# Fitting a nanobody to the strands and helices of a DUF1330 protein

An arginine, long and positively charged, stands near the end of the last strand of a DUF1330 domain-containing protein from Bacteroidota. This protein is the target, and the binder is a nanobody. All structures and binding effects here are computed, not observed.

Target sequence: MVTITQFVYVKPGKEEIFQQFESLVLPLIPQYNGKLLLRLRTGPEQLIEGDLEAPYEVHLVSFESEADLAAYMADQTREQNLYLKEESILKVMTVRQP

Starting nanobody: QVQLQESGGGLEQAGDSLRLSCAASGLTFSDYDMGWFRQAPGKEREFVAYINSDGSSAYYTNSVKGRFTISRDNAKNTVYLQMNSLKPEDTAVYYCARFWFSTTITETNGDIYWGQGTQVTVSS

Modelled complex:
């Protein structure tokens, strides 16, 4: 089992494009033996302390294996819609659980 | 800039062996999981093999299990694919891939980074 936490930063003004991307690709996760365990919206008002800016969303996702995750990342529908991600996502900070 | 450069492709006969290499630069290589994908003409890119950042776990698509071995040398920033008992169905462009996660906090664009690819052709 592989579990990933993602801190997603969205370009100012591109939040609807980001949501469009997510609506197309997150439903694919179960096809690759994955689960979206948590999806949180955050923002500057939720940042209590620390040197990092608050992300726009935090995702906790699991897959049964690294191969399943790799296959999801290479999914053709996801690849065809990567332009929405590139237009909307500023950066992602990622941690994989050991 | 991240750069992945595959090498070692070529023309082989069925039953032969071939070793692909992928040299990586522009990143902290030991922070990233790596993989190999392939794309046959007219087909979608498909997963072949995956190795985690410290090399302790590897995963393979069913059609290559027992024939292909992925490995990595973090001191040389290189990932390998040893391909034994080649079959004509293994004919494809093989792509090295860097994944965007490790056991440390990693800043990425949230997607796989692909190499240029190296052609492997297997004749019967």
């Amino acid at each position: 089992m592989v579990t990933i936490t993602q801190f997603v930063y969205v370009k100012p003004g591109k939040e609807e494009i980001f949501q469009q991307f997510e609506s197309l690709v997150l439903p694919l996760i179960p096809q690759y033996n994955g689960k979206l365990l948590l999806r949180l919206r955050t923002g500057p008002e939720q940042l209590i302390e620390g040197d990092l800016e608050a992300p726009y969303e935090v995702h906790l996702v699991s897959f049964e294996s690294e191969a399943d995750l790799a296959a999801y990342m290479a999914d053709q529908t996801r690849e065809q819609n990567l332009y929405l991600k590139e237009e909307s996502i500023l950066k992602v900070m990622t941690v994989r659980q050991p | 800039q991240v750069q992945l450069q595959e090498s070692g492709g070529g023309l082989e006969q069925a039953g032969d062996s071939l070793r692909l290499s992928c040299a990586a630069s522009g990143l902290t290589f030991s922070d990233y999981d790596m993989g190999w994908f392939r794309q046959a003409p007219g087909k979608e890119r498909e997963f072949v093999a995956y190795i985690n950042s410290d090399g302790s776990s590897a995963y393979y698509t069913n059609s290559v299990k027992g024939r292909f071995t992925i490995s990595r040398d973090n001191a040389k920033n290189t990932v390998y694919l040893q391909m034994n008992s080649l079959k004509p169905e293994d004919t494809a462009v093989y792509y090295c891939a860097r994944f965007w996660f490790s056991t440390t906090i990693t800043e990425t664009n949230g997607d796989i980074y692909w190499g240029q690819g190296t052609q492997v052709t297997v004749s019967s």

Numbering runs sequentially along each chain, without an antibody scheme. Each mutant is compared with the parent, the best design so far. The starting nanobody has no reliably modelled pose.

## T to W at position 106, T to S at position 108

These CDR3 substitutions likely leave complex formation unaffected. The mutant does adopt a pose, with W106 and S108 pairing backbone to backbone with target T94 and V92, and W106 also resting against T94. These contacts do not explain the lack of gain, and the parent stays.

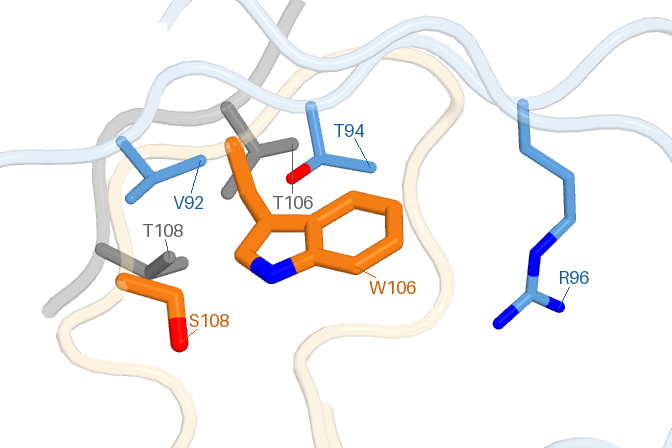
T to W at position 106 and T to S at position 108 near target V92, T94 and R96, with old side chains gray, new ones orange and target residues blue. Dashes in these pictures mark polar contacts in a single prediction; the discussion ignores those that don't recur across predictions.

## Y to D at position 50, S to Q at position 102

Binding-wise, this mutant is predicted to be impaired. It trades a CDR2 aromatic ring for a charge and lengthens a CDR3 side chain. Neither mutant nor parent settles into a dependable pose, so contacts offer no explanation. Both substitutions are dropped.

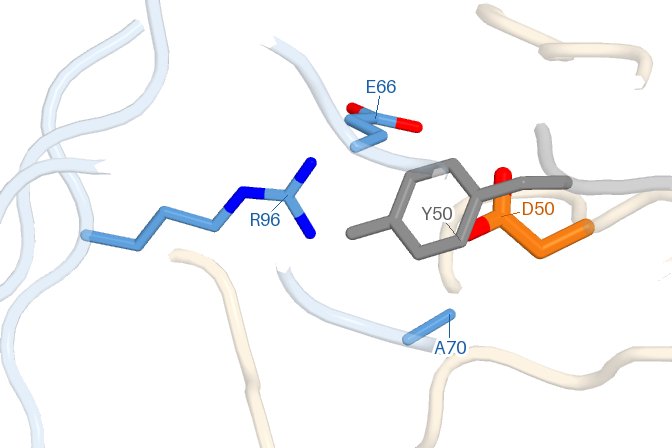
Y to D at position 50, with target E66, A70 and R96.

## I to L at position 105

The mutant's engagement with the target likely intensifies. A defined pose emerges, with L105 of CDR3 nestled against target F7, M93, T94 and V95. Leucine branches farther from the backbone than isoleucine, which may suit this largely nonpolar strand surface. The mutant becomes the parent.

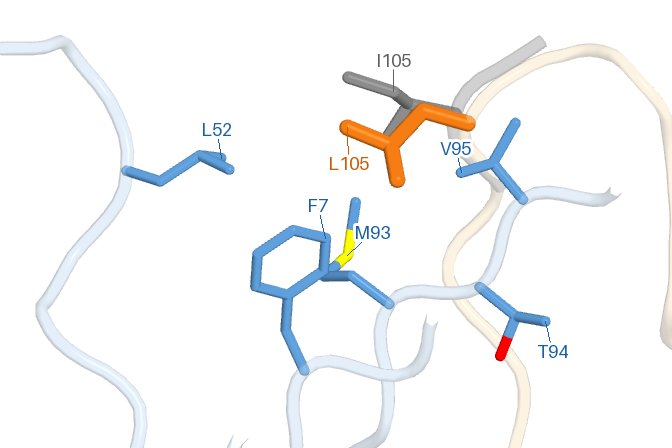
I to L at position 105, with target F7, M93, T94 and V95.

## I to W at position 112

This CDR3 substitution likely disfavors complex formation. I112 lies against M73 and A74 on a target helix. W112 keeps M73 but leaves A74 for A70, hydrogen bonding to its backbone. Binder F99 also gains target L69, and binder T108 bonds to target T94. Added contacts bring no benefit, perhaps because the indole is too bulky here, and I112 stays.

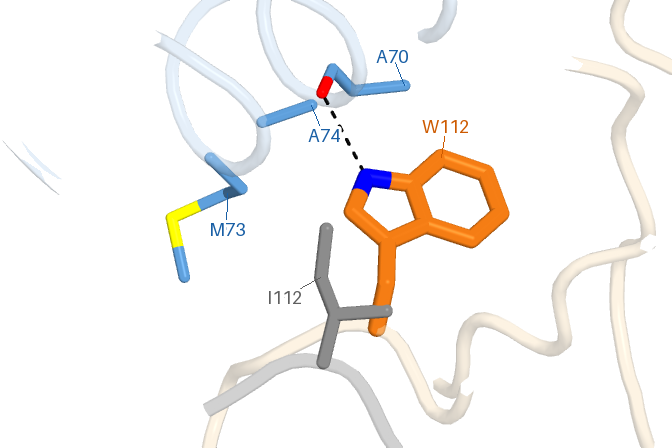
I to W at position 112, with target A70, M73 and A74.

## S to R at position 102, T to I at position 108

In predicted binding, this mutant is severely impaired. The parent's S102 and T108 form backbone hydrogen bonds with target R96 and V92, but the mutant has no reliable pose. Charge repulsion near R96 or crowding near V92 could be responsible. Neither substitution is kept.

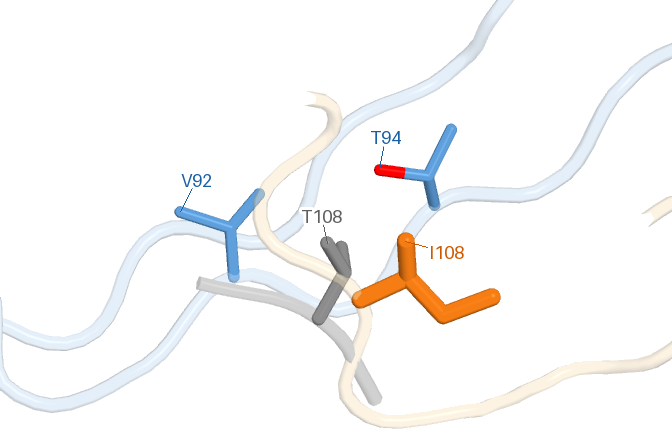
T to I at position 108, with target V92 and T94.

## F to L at position 101, E to K at position 107, T to F at position 108

Engagement likely fades sharply, and the mutant is discarded. In the parent, F101 touches target I4, L69 and R96, E107 lies along target K91 and M93, and T108 pairs with target V92. The mutant cannot be placed with confidence. A lost ring, a positive charge beside K91 and bulk at the strand are all plausible causes.

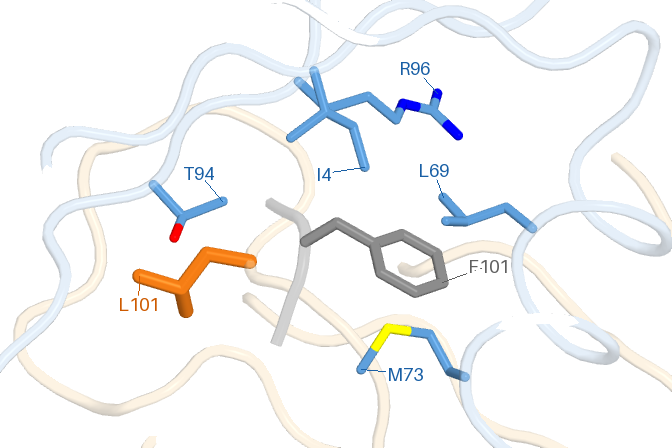
F to L at position 101, laid onto the parent's pose, with target I4, L69, M73 and R96.

## N to D at position 109

This CDR3 substitution likely leaves complex formation unaffected. Both residues make a backbone hydrogen bond with target K85, and the new charge forms no salt bridge. Binder I112 loses target A74, and binder W114 loses its bond to target E79. The parent stays.

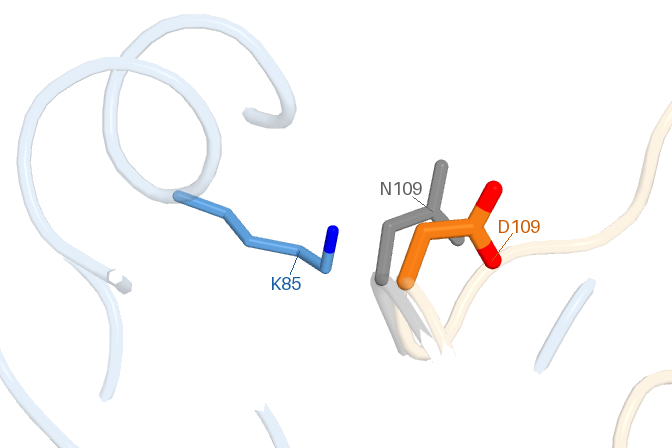
N to D at position 109, with target K85.

## T to E at position 104, T to G at position 108

Modelled binding is improved, and both substitutions are carried forward. Position 104 only grazes target T94 and V95 either way, while G108 gives up the backbone bond to target V92.

Outside CDR3, binder F37 shifts from target A70 to A71, R45 bonds to target Q76, and Y50 reaches target A67. Binder D33 and Y59 lose target R96 and E66, respectively. Glycine may let the nanobody reseat, though its effect is not isolated.

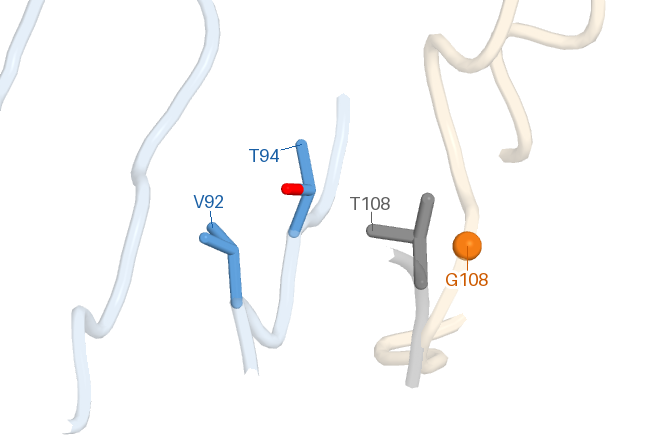
T to G at position 108, with target V92 and T94.

## I to P at position 112

Engagement likely intensifies greatly. P112 covers the same target residues as isoleucine, M73 and A74, and the contact changes lie earlier in CDR3. G108 now hydrogen bonds through its backbone to target V92 and T94, while N109 exchanges packing on target T94 for a backbone bond with target Q6. Proline restricts backbone rotation and may hold the loop in register with the strand. This mutant becomes the parent.

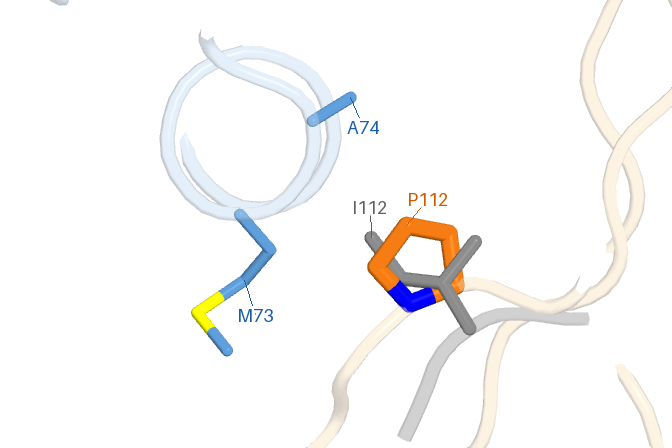
I to P at position 112, with target M73 and A74.

## T to N at position 103, E to D at position 107

The pair likely disfavors complex formation and is not kept. T103 rests on target P98, whereas N103 merely brushes target V95 and R96. The shorter D107 still reaches target K91 and M93, but binder N109 loses its bond with target Q6. Reduced packing at position 103 may contribute.

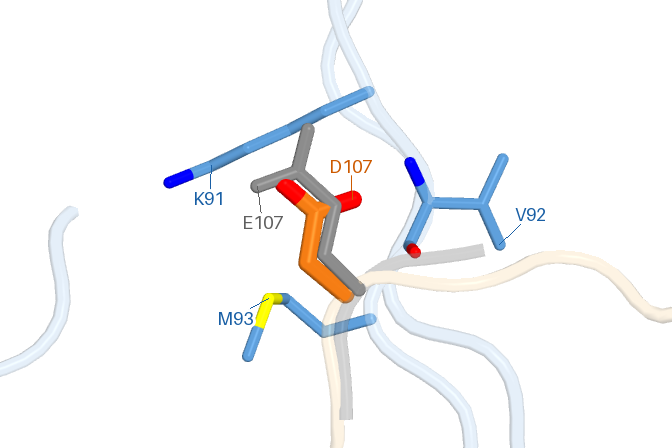
E to D at position 107, with target K91, V92 and M93.

## T to V at position 106

Predicted binding is essentially unchanged. Valine replaces a hydroxyl with a methyl and preserves the backbone pairing with target T94, suggesting that the main chain does the work here. The parent keeps T106.

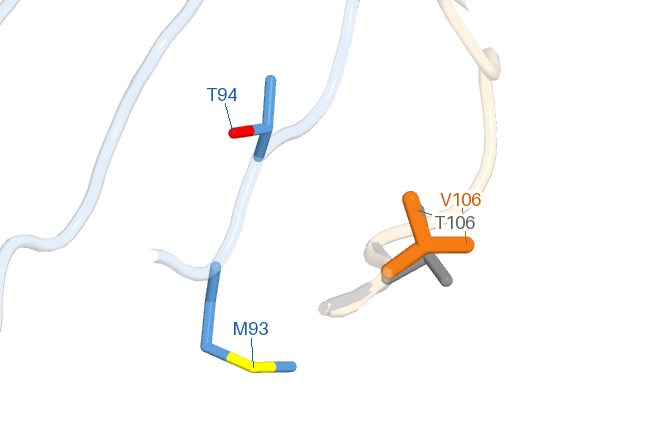
T to V at position 106, with target M93 and T94.

## T to N at position 103

Engagement likely fades with this substitution alone. Again, contact with target P98 gives way to a glancing approach to V95 and R96. Threonine's methyl group probably suits the proline ring better than a polar amide does. T103 stays.

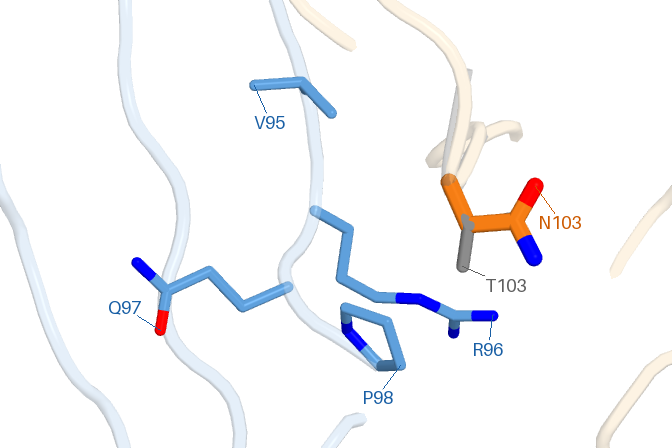
T to N at position 103, with target V95, R96 and P98.

## D to L at position 111

This CDR3 substitution likely disfavors complex formation strongly. D111 forms salt bridges with target R78 and K85, and with leucine no dependable pose remains. The two side chains are similar in shape, which points to charge as the important feature. D111 stays.

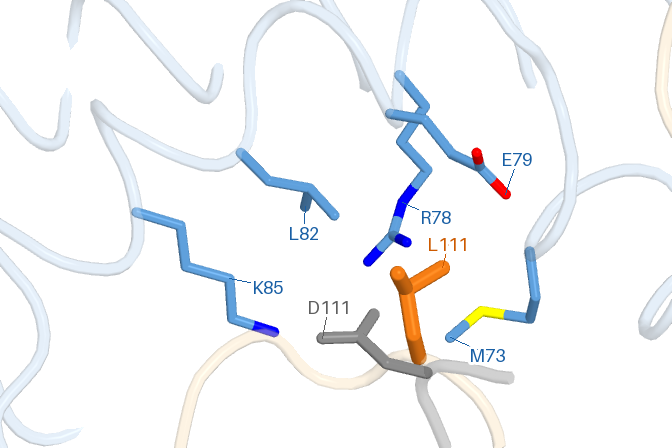
D to L at position 111, with target R78, L82 and K85.

## F to Y at position 99, F to L at position 101

Binding-wise, the mutant is predicted to be heavily impaired. Y99 keeps the contact with target A70, but where F101 spans target L69, A70, M73 and R96, L101 reaches only L69. Framework residues F37 and R45 also lose their contacts with target A71, Q76 and E79. Leucine may underfill the space between helix and strand, although the tyrosine hydroxyl could share the blame. Both phenylalanines stay.

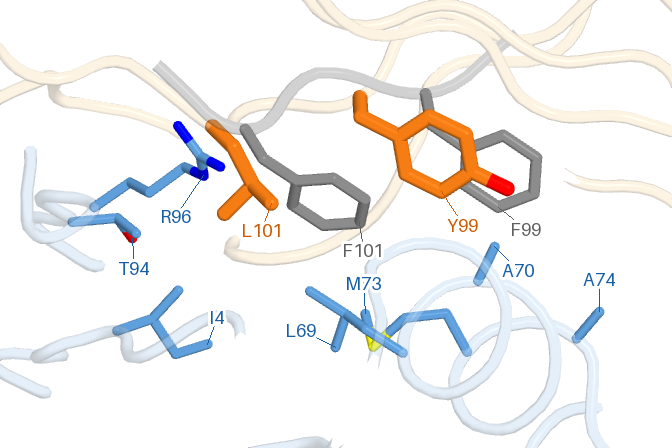
F to Y at position 99 and F to L at position 101, with target L69, A70, M73 and R96.

## N to L at position 52, T to N at position 103, N to D at position 109

Engagement likely intensifies, and all three substitutions are carried forward. In CDR2, N52 has no lasting contact, while the binder's new L52 leans on target E66. D109 turns a hydrogen bond with target K85 into a salt bridge and keeps Q6 and V92. N103 again loses target P98.

Binder D33 and Y59 regain target R96 and E66, and F99 adds target A74, while F101 loses target M73. Alone, on their respective parents, N103 is unfavorable and D109 neutral. The gain may therefore come from the leucine or from the combination.

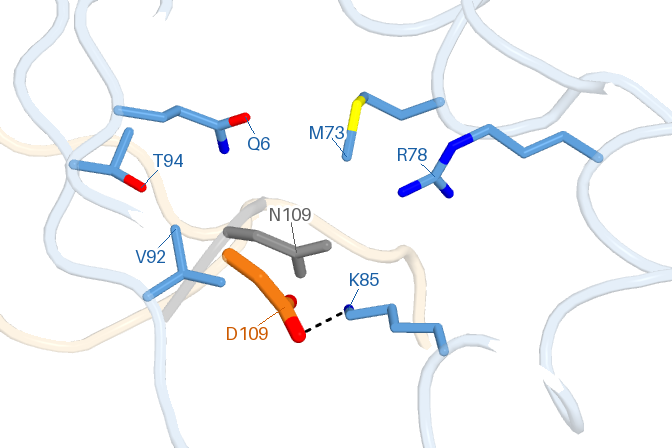
N to D at position 109, with target Q6, K85 and V92.

## D to G at position 33, Y to R at position 50, Y to W at position 59

These substitutions likely disfavor complex formation severely and are dropped. In the parent, D33 of CDR1 pairs with target R96. Y50 covers target E66, A67 and A70, while Y59 lies over target S65 to A67 and hydrogen bonds to E66. The mutant has no reliable pose, plausibly from losing both the salt bridge and the tyrosines' fit, but the effects cannot be separated.

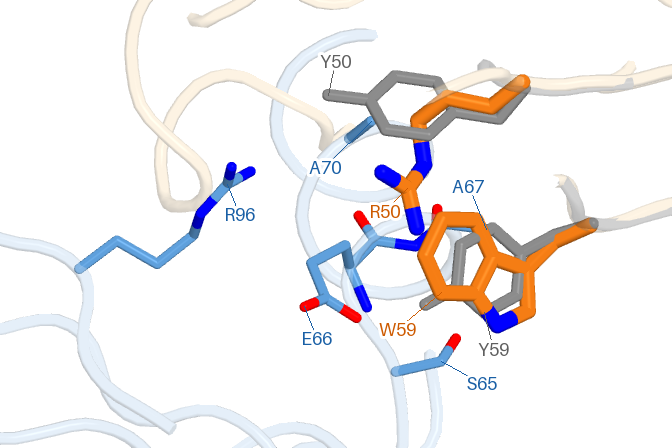
Y to R at position 50 and Y to W at position 59, laid onto the parent's pose, with target S65, E66, A67, A70 and R96.

## What the target wants from a binder

The best design carries L52, N103, E104, L105, G108, D109 and P112. It has a confidently modelled interface and is predicted to bind far better than the start.

Final nanobody: QVQLQESGGGLEQAGDSLRLSCAASGLTFSDYDMGWFRQAPGKEREFVAYILSDGSSAYYTNSVKGRFTISRDNAKNTVYLQMNSLKPEDTAVYYCARFWFSNELTEGDGDPYWGQGTQVTVSS

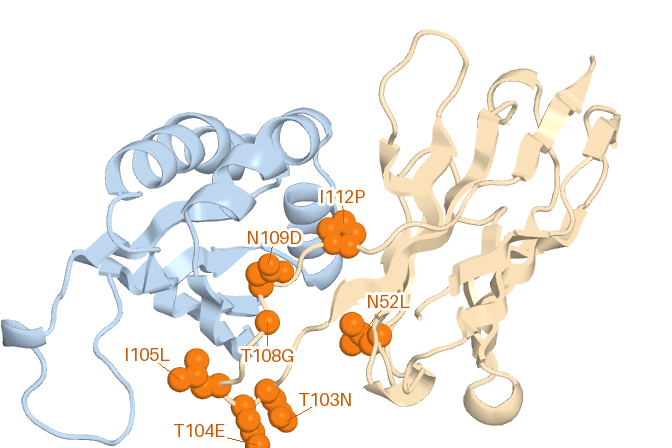
The final complex, target pale blue and binder pale orange, with side chains that differ from the start as orange spheres.

The predictions favor a CDR3 that pairs with the target's V92 to R96 strand through the backbones of binder positions 102, 106 and 108. The clearest single gains are leucine at 105, on the nonpolar strand surface, and proline at 112, against the helix. Small residues appear to suit 102 and 108, while 106 tolerates variation.

Around this core, the models favor acidic residues facing the target's positive charges: D111 at R78 and K85, with support from D109 at K85 and D33 at R96. Binder R45 complements target E79. Aromatic F37, F47, Y50, Y59, F99, F101 and W114 cover the target's alanine-rich helix.

The predictions argue against removing the charge at 111 or putting tryptophan at 112. Asparagine at 103 is unfavorable alone, despite surviving in the best design. On evidence from combined substitutions only, they also discourage bulk at 102 or 108, leucine at 101, and replacing D33 or the CDR2 tyrosines.